# A nanobody against GloC: side chain replacements across the interface

The starting design was a 121-residue nanobody that sat against hydroxyacylglutathione hydrolase GloC, from Pseudomonadota, using all three CDRs and part of its framework. The structures and binding effects here are all computer predictions, and they may be mistaken.

Target sequence (possibly one domain of the protein): MYGFPNVRSFIPDRWLAQGDTVRFGNVELQVLHCPGHTPGHVVFFSDAARLAFVGDVLFKGSVGRTDFPRGDFDALMDSIRLKLWPLGDDVTFISGHGPSSTFGEERKYTPFLSGRFG

Starting nanobody: QVQLVESGGGLVQPGGSLRLSCAASGINGEILAMGWYRQAPGKQRELVARSVIGISPYYADSVKGRFTISRDNDKSTVYLQMNSLKPEDTAVYYCNIFEIDPGTGSLSLSWGQGTQVTVSS

Computed backbone of the complex, before any changes:
């Protein structure tokens, strides 16, 4: 998972499922299955720190690409709306590359995500 | 072992100001995020402000425009400047630091013991 620190690389994303937890150091992360960029993409969430490692699901001002052969834009939007937004607007996310943001900022102001027209 | 010490709390009248400090020692990794949380009696702890390297700080809606988080570049110290204080800001304020070891990816979340802020006439 690009953007997530190397945490003993023999726990691949495709073996983690929604609702699993993993521990790295003294930090417990919840696993959220967030397909769309790839079918097996997961996000890691620390409720204690209100931080999420979202890989290539969400970026400041955009979302992950879905035009690769196994991409699925509707699945990606469902992942963001149904899995990420409920975690709270205060959650800061760290993307696989590029700058971080919060779920609240992106939900309110990013095209495709804001619902400004709908 | 990371140690965090908050200071700067106290009793202040509505409309007043306080500046909280959180001094960190024993940091071995890179600091990914530093945050201020608060917990009033009988309530859940809530995130007030957070600094993450490379982006503008986050502030809870209840404190935007009144509170400012900042960091000393030469020290592992984070500050919370609290202006225009209201009785509903009364709480124990905690800092935390989220670290990452860039070589191993190991993560560490450390909390301070808290400092009391009381806003009362």
């Amino acid at each position: 998972m690009y953007g997530f620190p190397n945490v003993r690389s023999f726990i691949p994303d495709r073996w983690l499922a929604q609702g699993d937890t993993v521990r790295f150091g003294n930090v417990e992360l919840q696993v959220l299955h967030c397909p769309g960029h790839t079918p097996g993409h997961v996000v890691f969430f620390s409720d204690a720190a209100r931080l999420a490692f979202v890989g290539d699901v969400l970026f400041k001002g955009s979302v992950g690409r879905t035009d690769f052969p196994r991409g699925d834009f509707d699945a990606l939007m469902d992942s963001i709306r149904l899995k990420l937004w409920p975690l709270g607007d205060d959650v800061t996310f760290i993307s696989g590359h590029g700058p971080s943001s919060t779920f609240g900022e992106e939900r309110k102001y990013t095209p495709f995500l804001s619902g400004r027209f709908g | 072992q990371v140690q965090l010490v908050e200071s700067g709390g106290g009793l202040v009248q509505p409309g007043g100001s306080l500046r909280l400090s959180c001094a960190a020692s024993g940091i071995n990794g890179e600091i990914l995020a530093m945050g201020w949380y608060r917990q009033a009696p009988g309530k859940q702890r809530e995130l007030v402000a957070r600094s993450v390297i490379g982006i503008s700080p986050y502030y809870a809606d209840s404190v935007k425009g009144r509170f400012t988080i900042s960091r000393d570049n030469d020290k592992s110290t984070v500050y919370l400047q609290m202006n225009s204080l209201k009785p509903e800001d009364t709480a124990v304020y905690y800092c935390n630091i989220f670290e990452i070891d860039p070589g191993t990816g190991s993560l560490s979340l450390s909390w301070g013991q808290g400092t009391q802020v009381t806003v009362s006439s």

Residues are numbered sequentially along each chain, with no antibody numbering scheme. The binder's CDR3 lay over a largely hydrophobic surface that included the target's Phe24, Val27, Leu51 and Phe53, and its backbone hydrogen-bonded to the target's Asn26. CDR2 covered a more polar area around the target's Asp90, Thr92, Ser100 and Thr102. Leu32 of CDR1 rested on the target's Phe53, while framework Tyr37 hydrogen-bonded to the backbone of the target's Ala49.

Each mutant was built on the best design so far, called the parent, and compared with it. Replacements are always in the binder.

## The middle of CDR3

Ile100Val scored about level with the parent. The isoleucine had rested against the target's Pro5, whereas valine, one carbon shorter, kept no consistent contact with the target. That small hydrophobic touch apparently contributed little in this design, and Ile100 was retained.

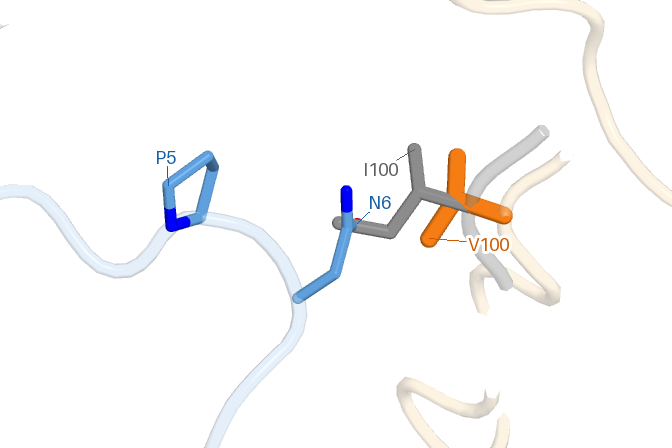
Ile100Val near the target's Pro5 and Asn6, with the old side chain gray, the new one orange and target residues blue. Each close-up shows one of several predicted models, with close polar atoms joined by dashes; the description keeps to bonds found in a majority of the models.

Ser106Glu left the modelled interaction essentially unchanged. Serine only grazed the target's Gly25, and glutamate brushed Phe24 and Gly25 without finding a partner for its charge. The position seemed peripheral enough to tolerate a longer, acidic side chain, but the replacement was not kept.

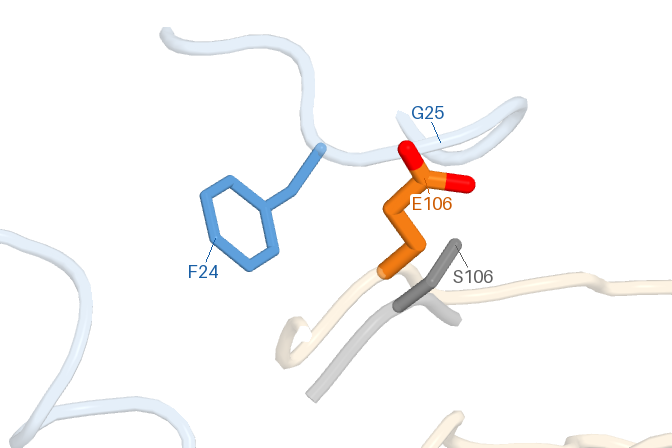
Ser106Glu beside the target's Phe24 and Gly25.

Ser106Gln also made no real difference to the prediction. Unlike serine, the glutamine lay against the target's Gly25 and hydrogen-bonded to its backbone. An exposed hydrogen bond often just replaces one to water, which may be why it brought no benefit. The starting design remained the parent.

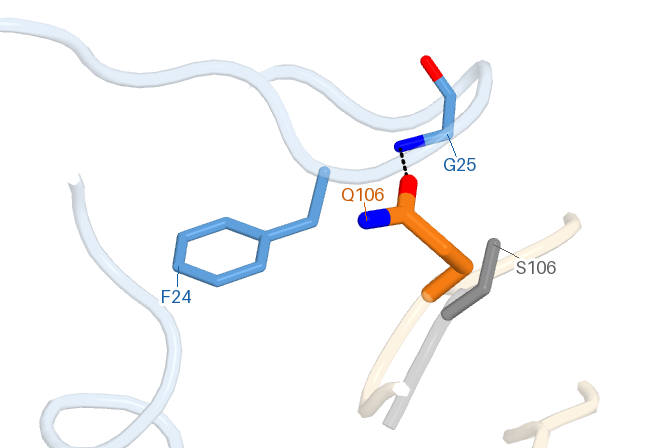
Ser106Gln with the target's Phe24 and Gly25.

## CDR2 and the CDR3 stretch along the target's Asn26

The double mutant Tyr58His with Ser108Pro scored far below the parent. Binder Tyr58 had lain against the target's Asp90 and Thr102, and Ser108 had lightly touched Asn26 and Val27. The mutant could not be placed reliably, so its new contacts were unknown. Histidine offers a smaller ring, and proline restricts the backbone, here between two residues that hydrogen-bonded to the target's Asn26. Either could have been responsible, and both were discarded.

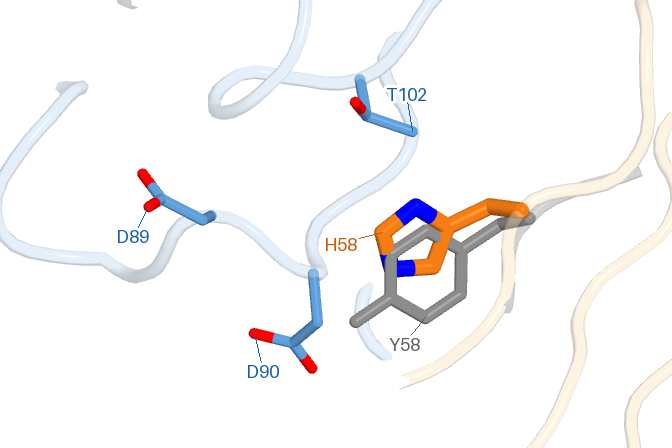
Tyr58His, with the mutant laid onto the parent's pose, near the target's Asp89, Asp90 and Thr102.

With Ser108Ile alone, the modelled interaction got weaker. The serine's marginal contact with the target's Asn26 and Val27 did little to explain this, and the mutant's placement was too uncertain to read. Possibly a bulky, branched side chain disturbed the way this stretch of CDR3 met the target. Serine stayed.

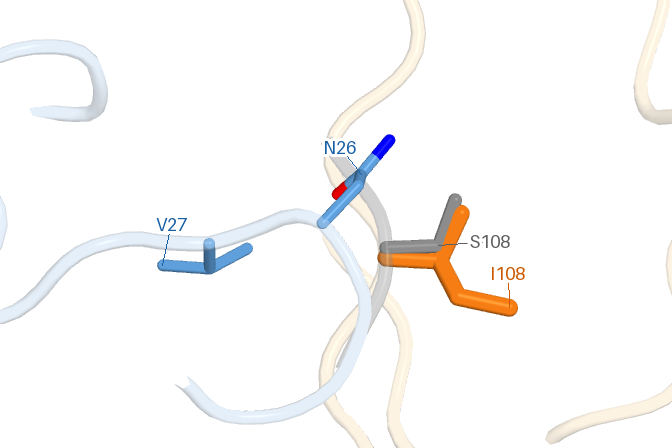
Ser108Ile next to the target's Asn26 and Val27.

Combining Ile55Lys and Leu109Ile made the modelled interaction much weaker. In the parent, binder Ile55 sat against the target's Pro99 and Ser100, while Leu109 covered Ala48 and Ala49 and made a backbone hydrogen bond to Asn26. No dependable binding geometry emerged for the mutant. Lysine put a charge where a hydrophobic group had been, and isoleucine moved the branch point at 109 closer to the backbone. Their effects could not be separated, and neither was kept.

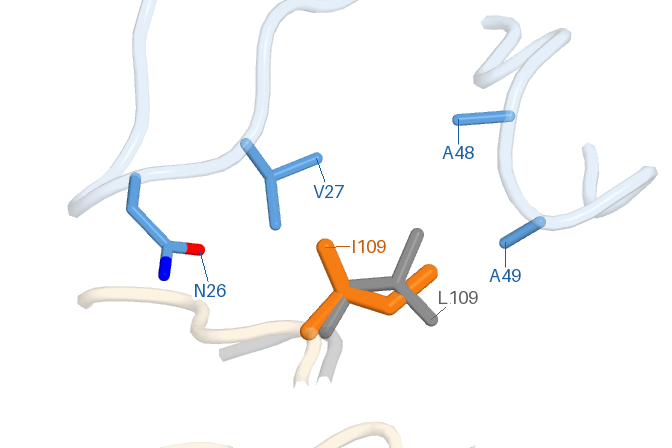
Leu109Ile among the target's Asn26, Val27, Ala48 and Ala49.

Tyr58Lys together with Leu109Val fell far below the parent. Again the model could not settle on how the proteins met. Lysine might have seemed a match for the target's Asp90, but it gave up the ring that had rested there and on Thr102. Valine had less reach than leucine toward the target's Ala48 and Ala49. The pair was dropped with the blame undivided.

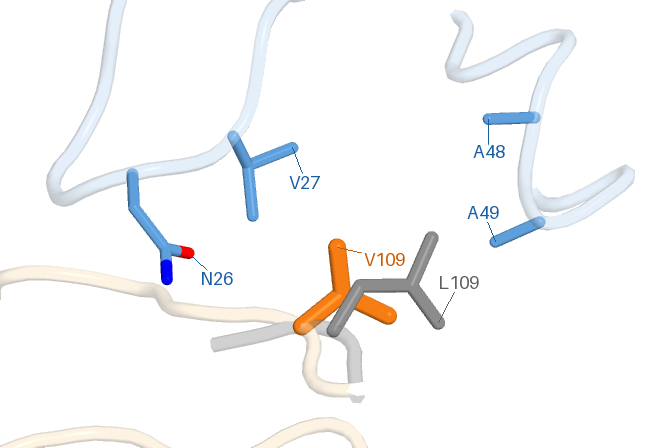
Leu109Val facing the target's Asn26, Val27, Ala48 and Ala49.

Leu107Val scored below the parent. Binder Leu107 had packed against the target's Phe24 and Val27 and shared a backbone-to-backbone hydrogen bond with Asn26. The valine mutant's position was uncertain, but a shorter side chain would plausibly have filled this hydrophobic patch less well. Leucine remained for the next mutant.

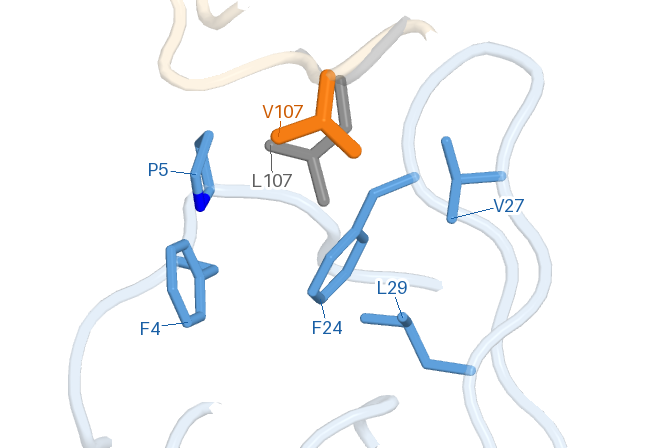
Leu107Val with the target's Phe4, Pro5, Phe24, Val27 and Leu29.

Leu109Ala weakened the modelled interaction sharply and was rejected. No trustworthy complex was obtained, but alanine lacked most of the side chain that had covered the target's Ala48 and Ala49. This single replacement showed that Leu109 mattered in its own right, perhaps because its packing steadied the backbone hydrogen bond to Asn26. It also made position 109 a reasonable suspect in the isoleucine and valine double mutants.

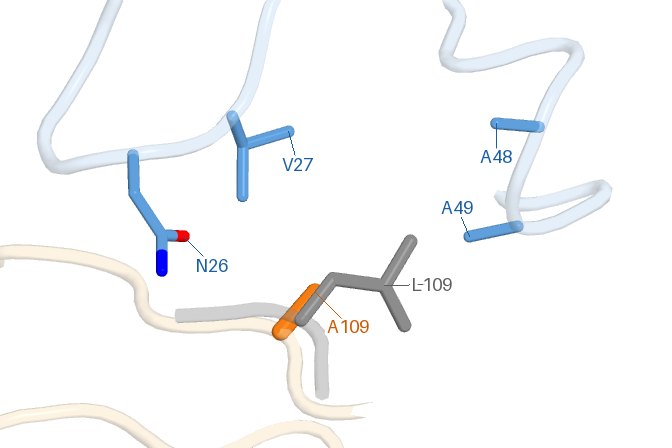
Leu109Ala near the target's Asn26, Val27, Ala48 and Ala49.

## CDR2 around the target's Asp90 and Thr92

Arg50Ser scored far above the parent. The binder's arginine had looked well connected: it hydrogen-bonded to the backbone of the target's Ala49, Arg50 and Asp90, bonded to Thr92, and leaned on the target's Arg50 and Leu51. Serine merely skimmed Thr92. Elsewhere, however, binder Tyr37 gained a hydrogen bond to the backbone of the target's Ala48, and binder Leu47 came to rest on the target's Arg50.

A likely reading is that the long side chain had held the framework away from the target. Burying its positive charge close to the target's own arginine may also have cost more than the hydrogen bonds returned. This mutant became the parent.

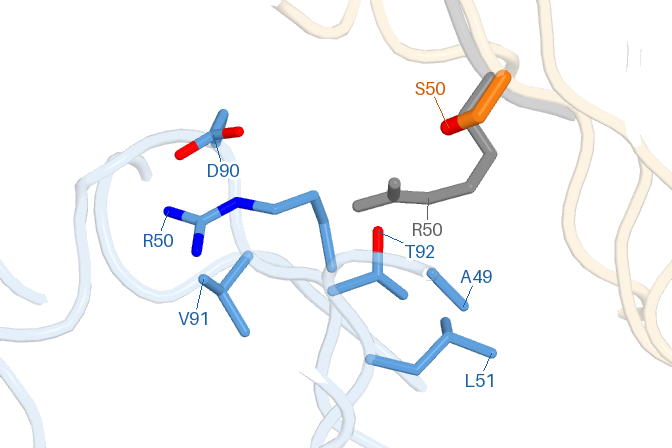
Arg50Ser in the binder, surrounded by the target's Ala49, Arg50, Leu51, Asp90, Val91 and Thr92.

On that background, Tyr58His with Ser106Thr gave a much weaker modelled interaction. Histidine contacted the target's Asp90 and Thr102, where tyrosine in this parent contacted Asp90. Threonine grazed Gly25, much as serine had grazed Phe24 and Gly25. These contacts did not account for the drop. The earlier tolerance at 106 cast some suspicion on His58, although neither replacement was tested alone. Both were left behind.

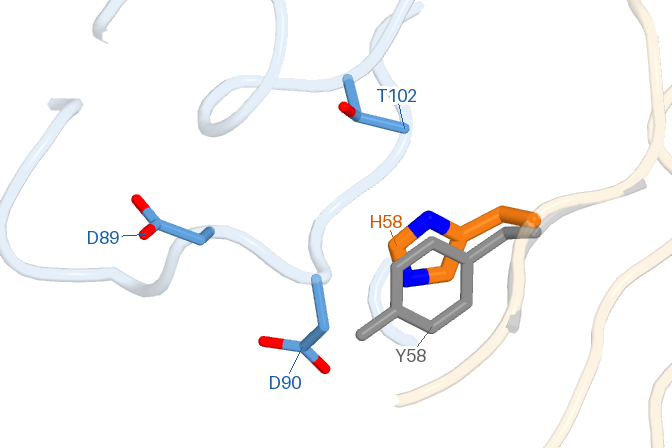
Tyr58His beside the target's Asp89, Asp90 and Thr102.

The modelled interaction got stronger with Ile55Val. Isoleucine in the parent lay against the target's Ser100, while the smaller valine met Thr92, Ser100 and Ser101. Losing a carbon probably let CDR2 settle more closely onto this strand and loop while keeping a branched hydrophobic group there. Val55 joined Ser50 in the parent.

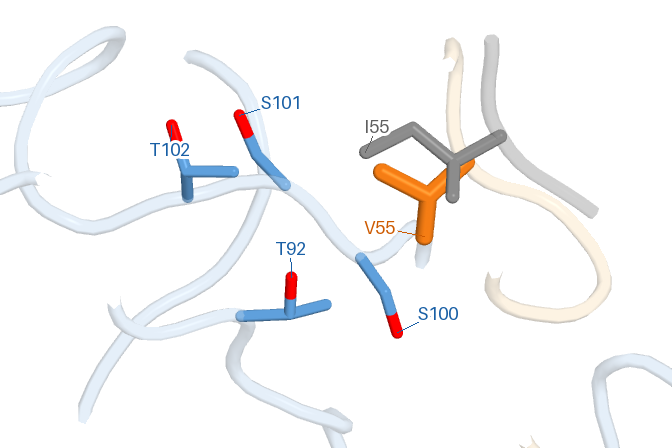
Ile55Val against the target's Thr92, Ser100, Ser101 and Thr102.

## CDR3 and CDR1 on the hydrophobic face

Phe98Ala paired with Gly105Pro landed far below the parent. Binder Phe98 had sat among the target's Val27, Ala49, Leu51 and Phe53, and Gly105 had just brushed Phe10 and Phe24. The mutant docked differently, with Ala98 on the target's Phe24 and Pro105 on Phe44 and Phe53. Removing a central aromatic ring could explain that, but so could stiffening the loop with proline. Neither replacement went forward.

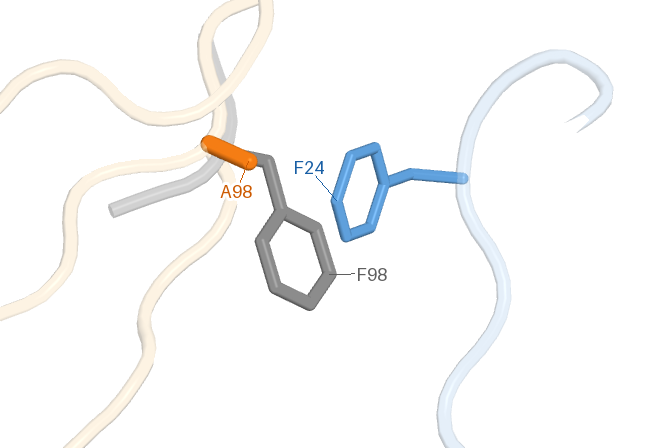
Phe98Ala near the target's Phe24, with the parent laid onto the mutant's pose.

Gly105Arg with Leu107Met strengthened the modelled interaction. Arginine packed against the target's Phe10, which glycine had scarcely reached. Methionine kept leucine's contacts with Phe24 and Val27 and extended to Val7, Phe10 and Leu29, although the backbone hydrogen bond between position 107 and Asn26 was no longer seen. Binder Ile100 also gained contact with Phe10.

Arginine can lie well against an aromatic ring, and a long, flexible methionine can follow an uneven hydrophobic surface. That would fit the loss seen with the shorter valine at 107, but the credit here belonged to the pair. Both entered the parent.

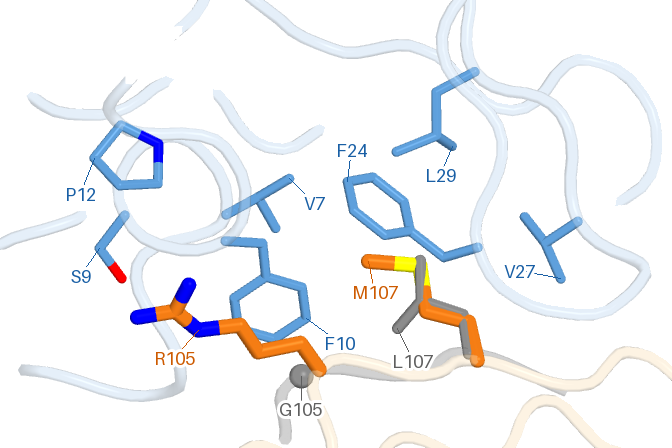
Leu107Met and Gly105Arg with the target's Val7, Ser9, Phe10, Pro12, Phe24, Val27 and Leu29.

Ser108Tyr scored well below this parent, a large loss. Serine had been in faint contact with the target's Asn26 and Val27, whereas tyrosine lay on Pro12 in a different docking arrangement. Together with the isoleucine result, this suggested that the original arrangement accommodated bulk at 108 poorly. Serine was kept.

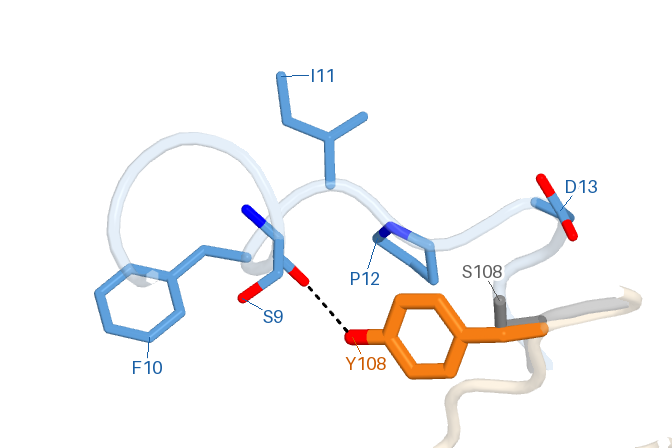
Ser108Tyr near the target's Ser9, Phe10, Ile11, Pro12 and Asp13, with the parent laid onto the mutant's pose.

Ala33Gly, in CDR1, made the modelled interaction far weaker. The alanine's methyl group had rested on the target's Leu51. With glycine the binder shifted, position 33 only skimmed Phe24, and binder Ile100 lost its contacts with the target's Phe4 and Pro5. The methyl may have helped seat the binder, or glycine may have loosened the local backbone. Alanine stayed.

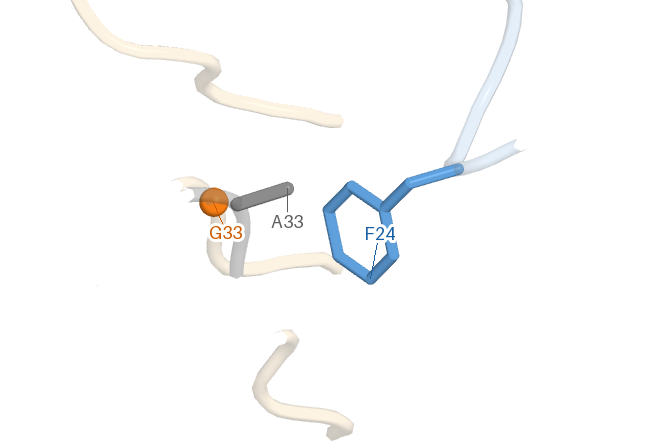
Ala33Gly and the target's Phe24, with the parent laid onto the mutant's pose.

## What this surface of GloC wanted

The best design carried Arg50Ser, Ile55Val, Gly105Arg and Leu107Met. It scored far above the starting nanobody, and its interface was predicted with confidence.

Best design: QVQLVESGGGLVQPGGSLRLSCAASGINGEILAMGWYRQAPGKQRELVASSVIGVSPYYADSVKGRFTISRDNDKSTVYLQMNSLKPEDTAVYYCNIFEIDPGTRSMSLSWGQGTQVTVSS

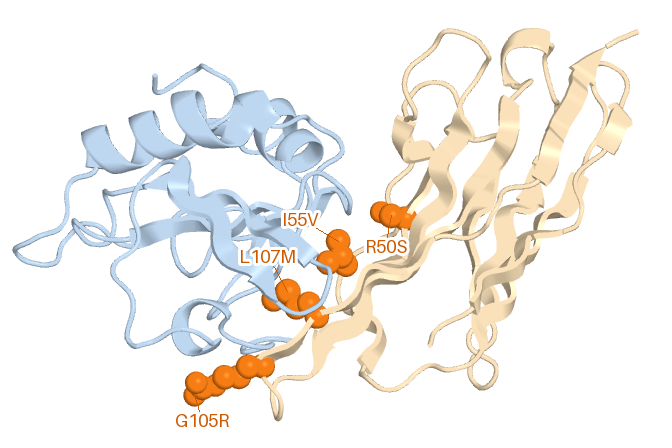
The whole complex, with the target pale blue, the binder pale orange and the side chains that differ from the start shown as orange spheres.

The predictions favored broad hydrophobic coverage of the target's strands and the nearby helix. Binder Phe98 lay on Val27, Ala49, Leu51 and Phe53, with Leu32 on Phe4 and Phe53 and Ala33 on Leu51. A long, flexible side chain at binder position 107, paired with Arg105, extended that coverage to the target's Phe10, which Ile100 and Pro102 also contacted. Leucine was favored at 109, covering the target's Ala48 and Ala49 while its backbone bonded to Asn26.

On the polar side, the predictions favored a small serine at binder position 50 and a compact valine at 55. In that arrangement binder Tyr37 bonded to the backbone of the target's Ala48 and Ala49, and Leu47 rested on the target's Arg50. Binder Tyr58 lay on Asp90 and Thr102, and Asp61 formed a salt bridge with the target's Lys108.

The predictions argued against arginine at binder position 50, bulk at 108, and trimming Ala33, Leu107 or Leu109. Replacing Tyr58 or Phe98 looked risky, though that evidence came only from double mutants. Glutamate or glutamine at 106 gained nothing. Overall, the model favored close fit and hydrophobic coverage over additional side chain hydrogen bonds.